# Swapping side chains in a nanobody against a transposase domain

A single tryptophan stands out in this target, set in a loop just after a methionine and a proline. The sequence comes from a Coprobacillaceae transposase domain-containing protein and may represent one domain of it. Nobody measured binding here: every structure and outcome below came from computation.

Target: MFSNSINGAKASGAAYSIIESAKINGLKPYEYIEYILTRMTGNKLTADLLEKIMPWSEELPKNLYKNKKA

Starting nanobody (VHH): QVQLVESGGGSVQAGGSLRLSCVASGDISILLLMGWFRQAPGKEREGVAALYTFVGITYYADSVKGRFTVSLDNAKNTVYLQMNSLKPEDTALYYCAAGSLFSKNLLSPKNYKYWGQGTQVTVSA

Structure prediction before any mutation:
């Protein structure tokens, strides 16, 4: 499936920048990038979808956050 | 480590068109945002049009919607601003800008780290 997707794929500047954006927002970076790639696969990328997958979106699965907020 | 060079500015009559170009060089693979800003004398720099580099989703200031189109040519590392139906109020120094982080407001200059020197657009009545 996506085993080794980020670690085994050649690093790209865009992927690196997305990872940095996730870190700033308190997200697990590799889990976040995998999540957004999954959401974008098979779906037409619209402004609505893009807003829902942004690192600050309240619709992100809670398991993407690096630290518990409790 | 990113350089942006604008071109295509000039003088036109109201109702005319211009296309601005911005060539990016250096470590450009890190860029997620590219956009156009403008500043008229005595006014604050304002966002005109912007896009995320990895998708075809674009954002425009209300004052230019329907008249301006921002686009990206990945093969040439060039972002364009097609300006149609130009008005005297569009007269300004136009800047290309780029950033490397996701941002809530692509039309805010605070979200852009890299800037060009600007190209003048003058629209006469």
């Amino acid at each position: 499936m996506f085993s080794n997707s980020i670690n085994g794929a050649k690093a790209s500047g865009a992927a690196y920048s997305i990872i940095e954006s996730a870190k700033i927002n308190g997200l697990k970076p590799y889990e976040y990038i995998e999540y957004i790639l999954t959401r974008m696969t098979g779906n037409k990328l619209t402004a609505d979808l893009l807003e829902k997958i942004m690192p600050w979106s309240e619709e992100l699965p809670k398991n993407l956050y690096k630290n518990k907020k409790a | 480590q990113v350089q942006l060079v604008e071109s295509g500015g000039g003088s036109v009559q109201a109702g005319g068109s211009l296309r601005l170009s911005c060539v990016a060089s250096g470590d450009i693979s890190i860029l997620l945002l590219m956009g156009w800003f403008r500043q008229a004398p005595g006014k604050e720099r304002e966002g005109v049009a912007a896009l995320y580099t990895f998708v075809g989703i674009t954002y425009y200031a209300d004052s230019v919607k329907g008249r301006f189109t921002v686009s990206l040519d990945n093969a040439k590392n060039t972002v364009y601003l097609q300006m149609n139906s130009l008005k005297p109020e569009d007269t300004a120094l136009y800047y290309c800008a780029a950033g490397s982080l996701f941002s809530k407001n692509l039309l805010s200059p605070k979200n852009y780290k890299y800037w060009g020197q600007g190209t003048q657009v003058t629209v006469s009545a």

Residues are numbered sequentially along each chain, without an antibody numbering scheme. All swaps were in the binder, and each step was compared with the parent sequence, meaning the best design up to that point. The starting nanobody could not be placed reliably on the target.

## Step 1: L32F, Y52F and F102V

This step enlarged L32 in CDR1, removed the hydroxyl from Y52 in CDR2 and shrank F102 in CDR3. None had known contacts. The predicted result was a loss of binding, so the parent stayed. The variant's placement was also uncertain, leaving no structural explanation.

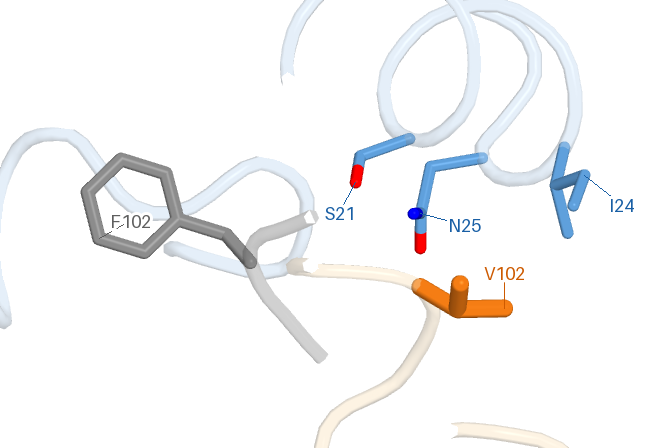
F102V near target S21, I24 and N25, with the old binder overlaid on the new pose; close-ups show old side chains in gray, new ones in orange and target residues in blue. Dashes in these pictures mark polar contacts in a single prediction; the text follows the consensus of the predictions, so the two can differ.

## Step 2: I57F

I57 in CDR2, with no established partners, became an aromatic residue. The variant's modelled grip was looser than before, and the swap was dropped. There was still no trustworthy complex to show why.

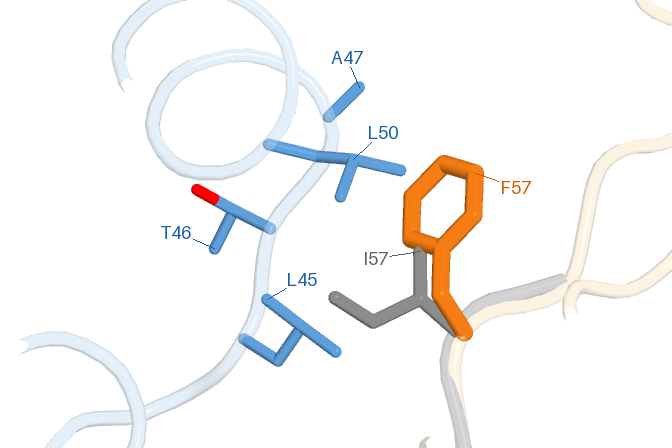
I57F with target L45, T46, A47 and L50, the old binder overlaid on the new pose.

## Step 3: Y52F, S100W and S103V

Y52F was paired with hydrophobic replacements for the CDR3 serines S100 and S103, all at positions with unknown contacts. The binder was predicted to bind about as before, and nothing was kept. Adding greasy surface had not settled it into a site.

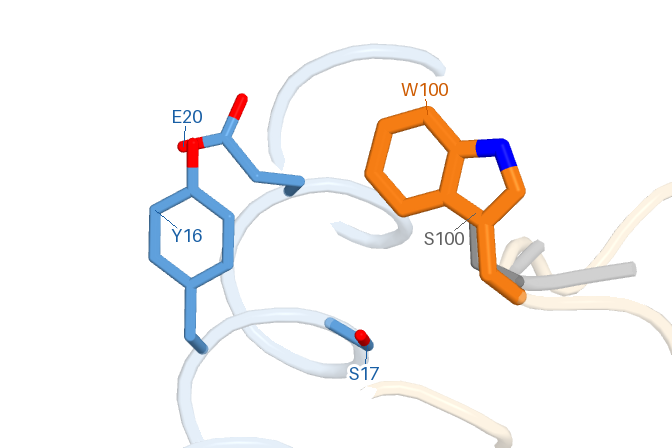
S100W with target Y16, S17 and E20.

## Step 4: L32K and L101W

L32 took a positive charge and L101 in CDR3 a bulky ring, neither having had defined partners. The computed result was weaker binding, and both swaps were discarded. With the docking unresolved, neither could be singled out.

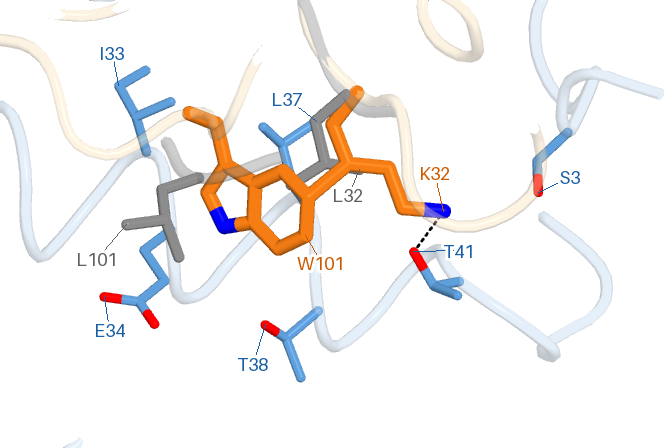
L101W and L32K with target S3, I33, E34, L37, T38 and T41, the old binder overlaid on the new pose.

## Step 5: F102L

F102, whose contacts were likewise unknown, became leucine. The predicted grip was tighter, and this variant became the parent sequence.

A credible complex now appeared. Binder L102 packed against target S21, M54, P55 and the lone tryptophan, W56, while making a backbone hydrogen bond to S21. Leucine probably suited this spot, where a helix meets a loop, because it keeps a hydrophobic surface without a broad, rigid ring.

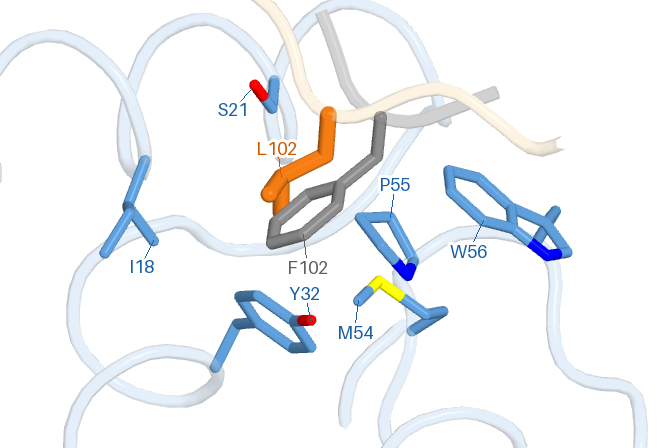
F102L with target I18, S21, Y32, M54, P55 and W56.

## Step 6: F54L and I57F

In CDR2, F54 had rested on target F2, and I57 on target T46, A47 and L50. With both swaps in place, the binder was predicted to bind more readily, and both were carried forward.

Binder L54 now lay against target A14, while F57 added target L45 to its partners. Elsewhere, binder I30 gained contact with target G13, and binder N74 and N77 lost their hydrogen bonds to target K10. Better hydrophobic packing may have outweighed those losses. I57F alone had fared worse in step 2, so its value may depend on L54, L102 or both.

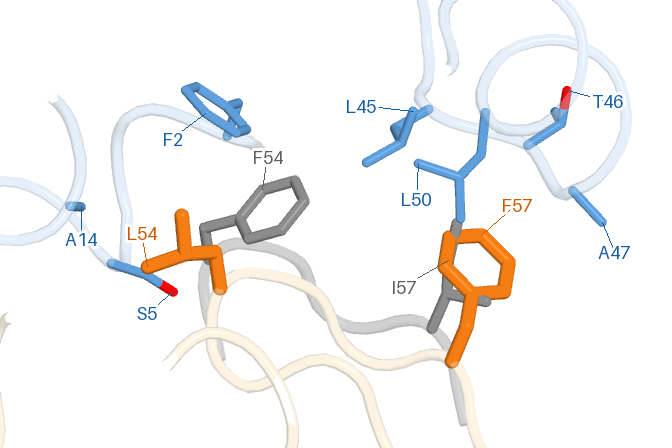
I57F and F54L with target F2, S5, A14, L45, T46, A47 and L50.

## Step 7: S100F, L102F and S103N

Binder S100 had only grazed target S17 and S21, and S103 had brushed W56. L102 had held target S21, P55 and W56. Swapping all three gave a large predicted loss of binding, so the parent stayed.

The binder no longer docked convincingly. Restoring F102 was a plausible cause given step 5, though the other swaps could have contributed.

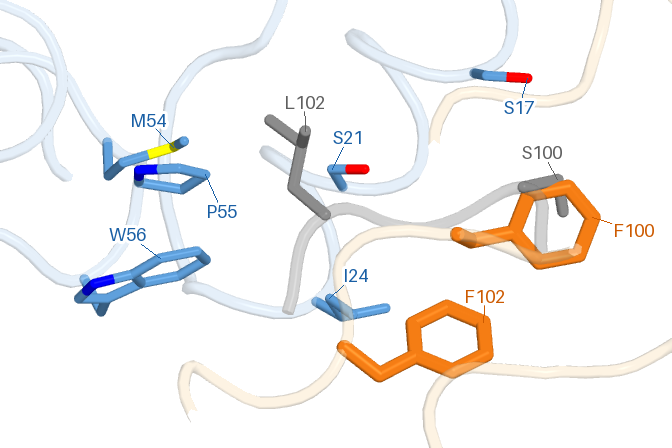
L102F and S100F with target S17, S21, I24, M54, P55 and W56, the variant overlaid on the earlier design's pose.

## Step 8: I28T, S100W and K113D

Binder I28 in CDR1 and K113 in CDR3 had made no lasting contact, and S100 had only skimmed target S17 and S21. The variant's computed grip was tighter, and all three swaps joined the parent sequence.

W100 spread across target Y16, S17 and E20, with a backbone hydrogen bond to S17. T28 and D113 stayed off the interface. An indole can cover much more of a helix face than serine can, making W100 the likeliest contributor, although it was not tested alone. Its appearance in step 3 had brought no gain, perhaps because that binder lacked L102.

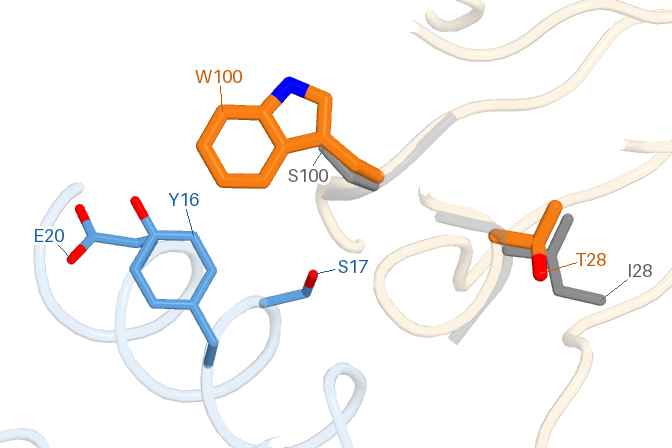
S100W and I28T with target Y16, S17 and E20.

## Step 9: Y52P, L54H and L101P

Binder Y52 had packed against target L50 and M54, binder L54 against target A14, and binder L101 against target E20, S21 and I24. After these swaps, the binder was predicted to bind far less readily, and the variant was rejected.

No reliable placement survived. Proline restricts the backbone and removes an amide hydrogen, while histidine is more polar than leucine, so any of the swaps could have disrupted the fit.

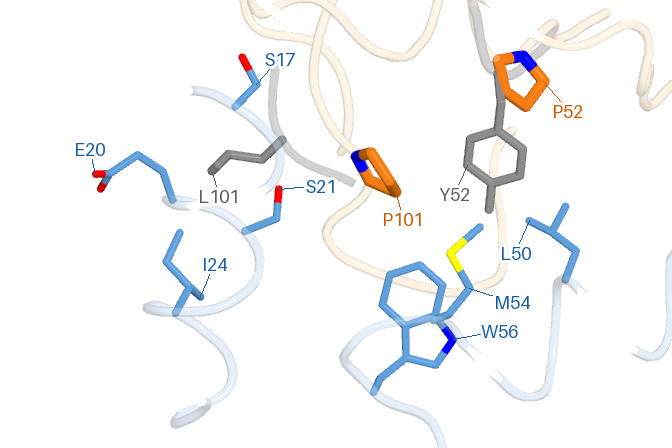
L101P and Y52P with target S17, E20, S21, I24, L50, M54 and W56, the variant overlaid on the earlier design's pose.

## Step 10: I30L

I30 in CDR1 had touched target G13 and made a backbone hydrogen bond to S17. Changing it to leucine gave a predicted loss of binding, so isoleucine stayed.

L30 kept both interactions and also reached target Y16, so the contacts did not explain the loss. Isoleucine's branching near the backbone may have supported the loop better.

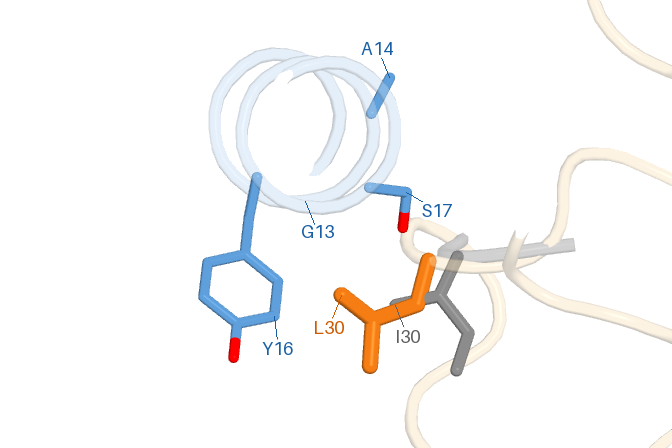
I30L with target G13, A14, Y16 and S17.

## Step 11: L33Q

L33 in CDR1 had no persistent contact with the target. The glutamine variant's modelled grip was tighter, and it became the parent sequence.

Q33 did not engage the target either. Any benefit was presumably indirect, perhaps through the positioning of neighboring binder residues.

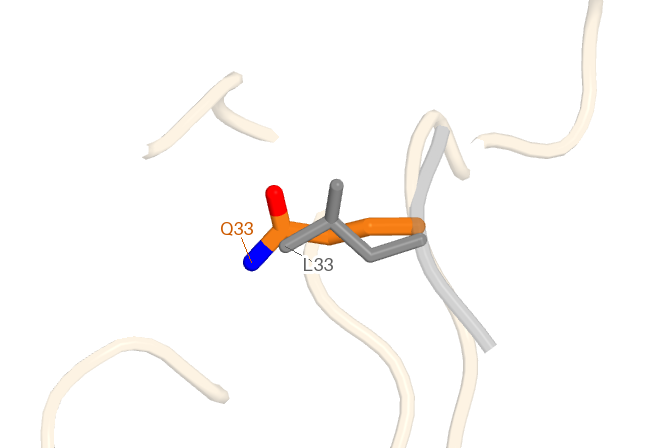
L33Q, with no target residue close enough to be drawn.

## Step 12: W100S and L102F

Binder W100 had covered target Y16, S17 and E20, while L102 had packed against S21, P55 and W56. With both returned to their starting identities, the binder was predicted to bind much less readily, and the parent stayed.

S100 kept the backbone hydrogen bond to S17 but lost the packing. F102 kept the bond and contacts of L102 and added target I18 and M54. Losing the tryptophan's coverage probably hurt, and the ring at 102 may have fitted poorly despite touching more, but the effects could not be separated.

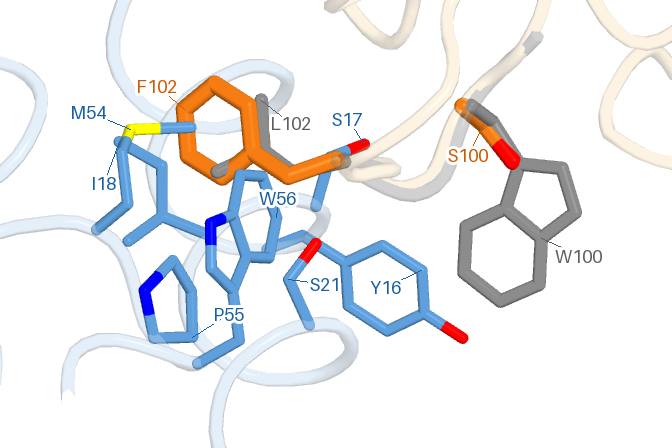
L102F and W100S with target Y16, S17, I18, S21, M54, P55 and W56.

## Step 13: K110R

K110 in CDR3 had no regular partner on the target. Changing it to arginine left predicted binding essentially unchanged, and the swap was not kept. R110 preserved the charge and also stayed clear of the target, which likely made the difference unimportant.

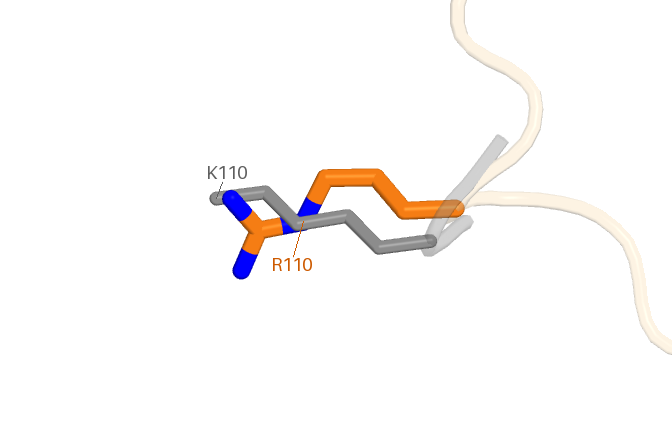
K110R, with no target residue near enough to show.

## Step 14: S103A

Binder S103 had lightly brushed target W56. The alanine variant's computed grip was no tighter or looser, so serine stayed. A103 brushed W56 in the same way, while binder L101 lost its contact with target S21. Neither that contact nor the serine hydroxyl seemed essential.

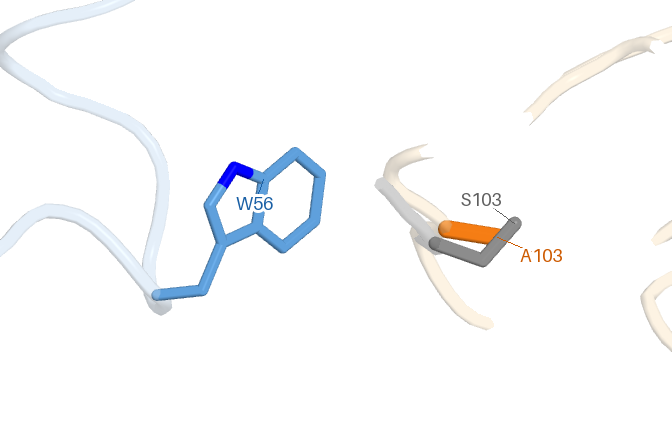
S103A with target W56.

## Step 15: Y52Q, F57M and L101T

Binder Y52 had lain against target L50 and M54, F57 against L45, T46, A47 and L50, and L101 against E20, S21 and I24. With all three replaced, the binder was predicted to bind far less readily, and none was kept.

The complex became too uncertain to read. Removing both aromatic rings and shortening L101 probably stripped away too much hydrophobic surface, though no single swap could be blamed.

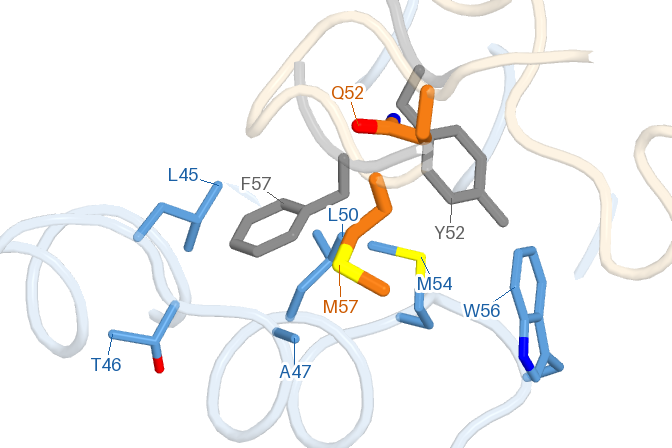
F57M and Y52Q with target L45, T46, A47, L50, M54 and W56.

## Step 16: L31I and K110R

Neither L31 in CDR1 nor K110 had touched the target consistently. The pair of swaps produced no real change in predicted binding, and the parent stayed. Both replacements were conservative and remained off the interface, which probably explained their lack of effect.

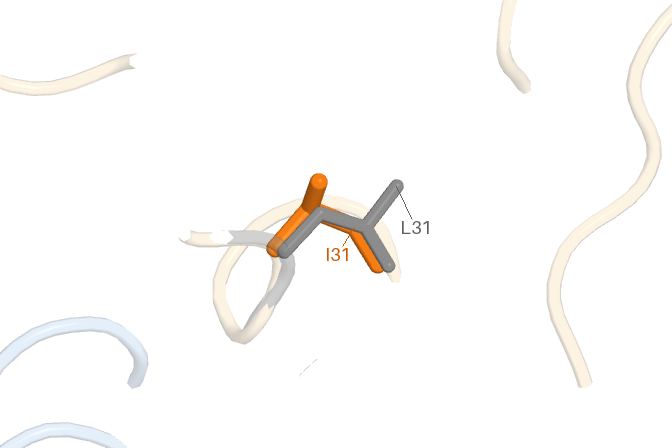
L31I, with no target residue close enough to appear.

## Step 17: S29E

S29 in CDR1 had formed a backbone-to-backbone hydrogen bond with target A14. The glutamate variant's predicted grip was about the same, and it was not adopted.

E29 kept that bond and packed against target K10 and G13. A bond between backbones can tolerate different side chains, and the added contact apparently offered little, even with a lysine nearby.

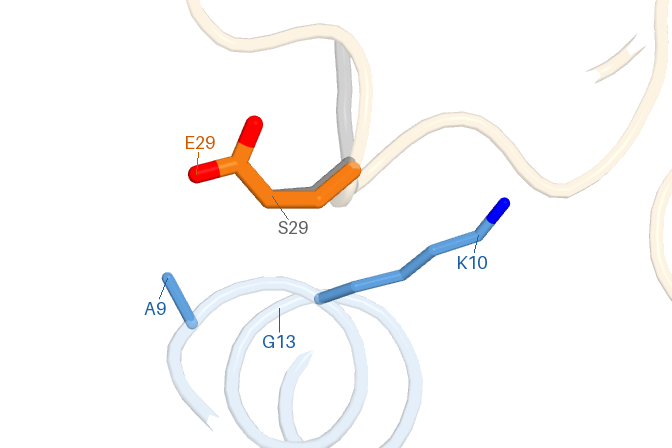
S29E with target A9, K10 and G13.

## The resulting design

The best design came from step 11 and carried I28T, L33Q, F54L, I57F, S100W, L102 in place of F102, and K113D. Its predicted binding was far better than that of the starting nanobody, although the modelled interface was only moderately confident.

Final nanobody: QVQLVESGGGSVQAGGSLRLSCVASGDTSILLQMGWFRQAPGKEREGVAALYTLVGFTYYADSVKGRFTVSLDNAKNTVYLQMNSLKPEDTALYYCAAGWLLSKNLLSPKNYDYWGQGTQVTVSA

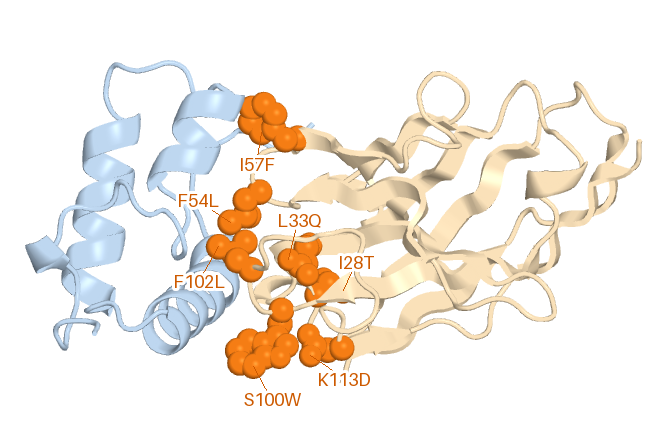
The whole final complex, with the target in pale blue, the binder in pale orange and side chains that differ from the start as orange spheres.

## What this target wants from a binder

The predictions favored hydrophobic packing along the target helix from G13 to I24 and across the neighboring patch from L45 to W56. In CDR3, they favored leucine at 102 against target S21, P55 and W56, the best-supported choice at the interface. Beside it, the preferred design had a broad tryptophan at 100 over target Y16, S17 and E20, and leucine at 101 reaching I24. Binder K104 also packed on target W56 but was never varied.

In CDR2, the favored combination was aromatic Y52 against target L50 and M54, aromatic F57 across L45 to L50, and aliphatic L54 against A14 and I18. The untested binder V55 added packing on target L45 and L50. In CDR1, binder L32 lay on target A14, S17 and I18, while binder S29 and I30 made backbone hydrogen bonds to the helix. Isoleucine was preferred to leucine at 30, and glutamine to leucine at 33 despite making no steady contact.

The predictions argued against phenylalanine at 102 and against combinations that put proline or polar residues at 52 and 101. They also cautioned against choosing a swap just because it touches more of the target, since L30 and E29 both did so without improving predicted binding.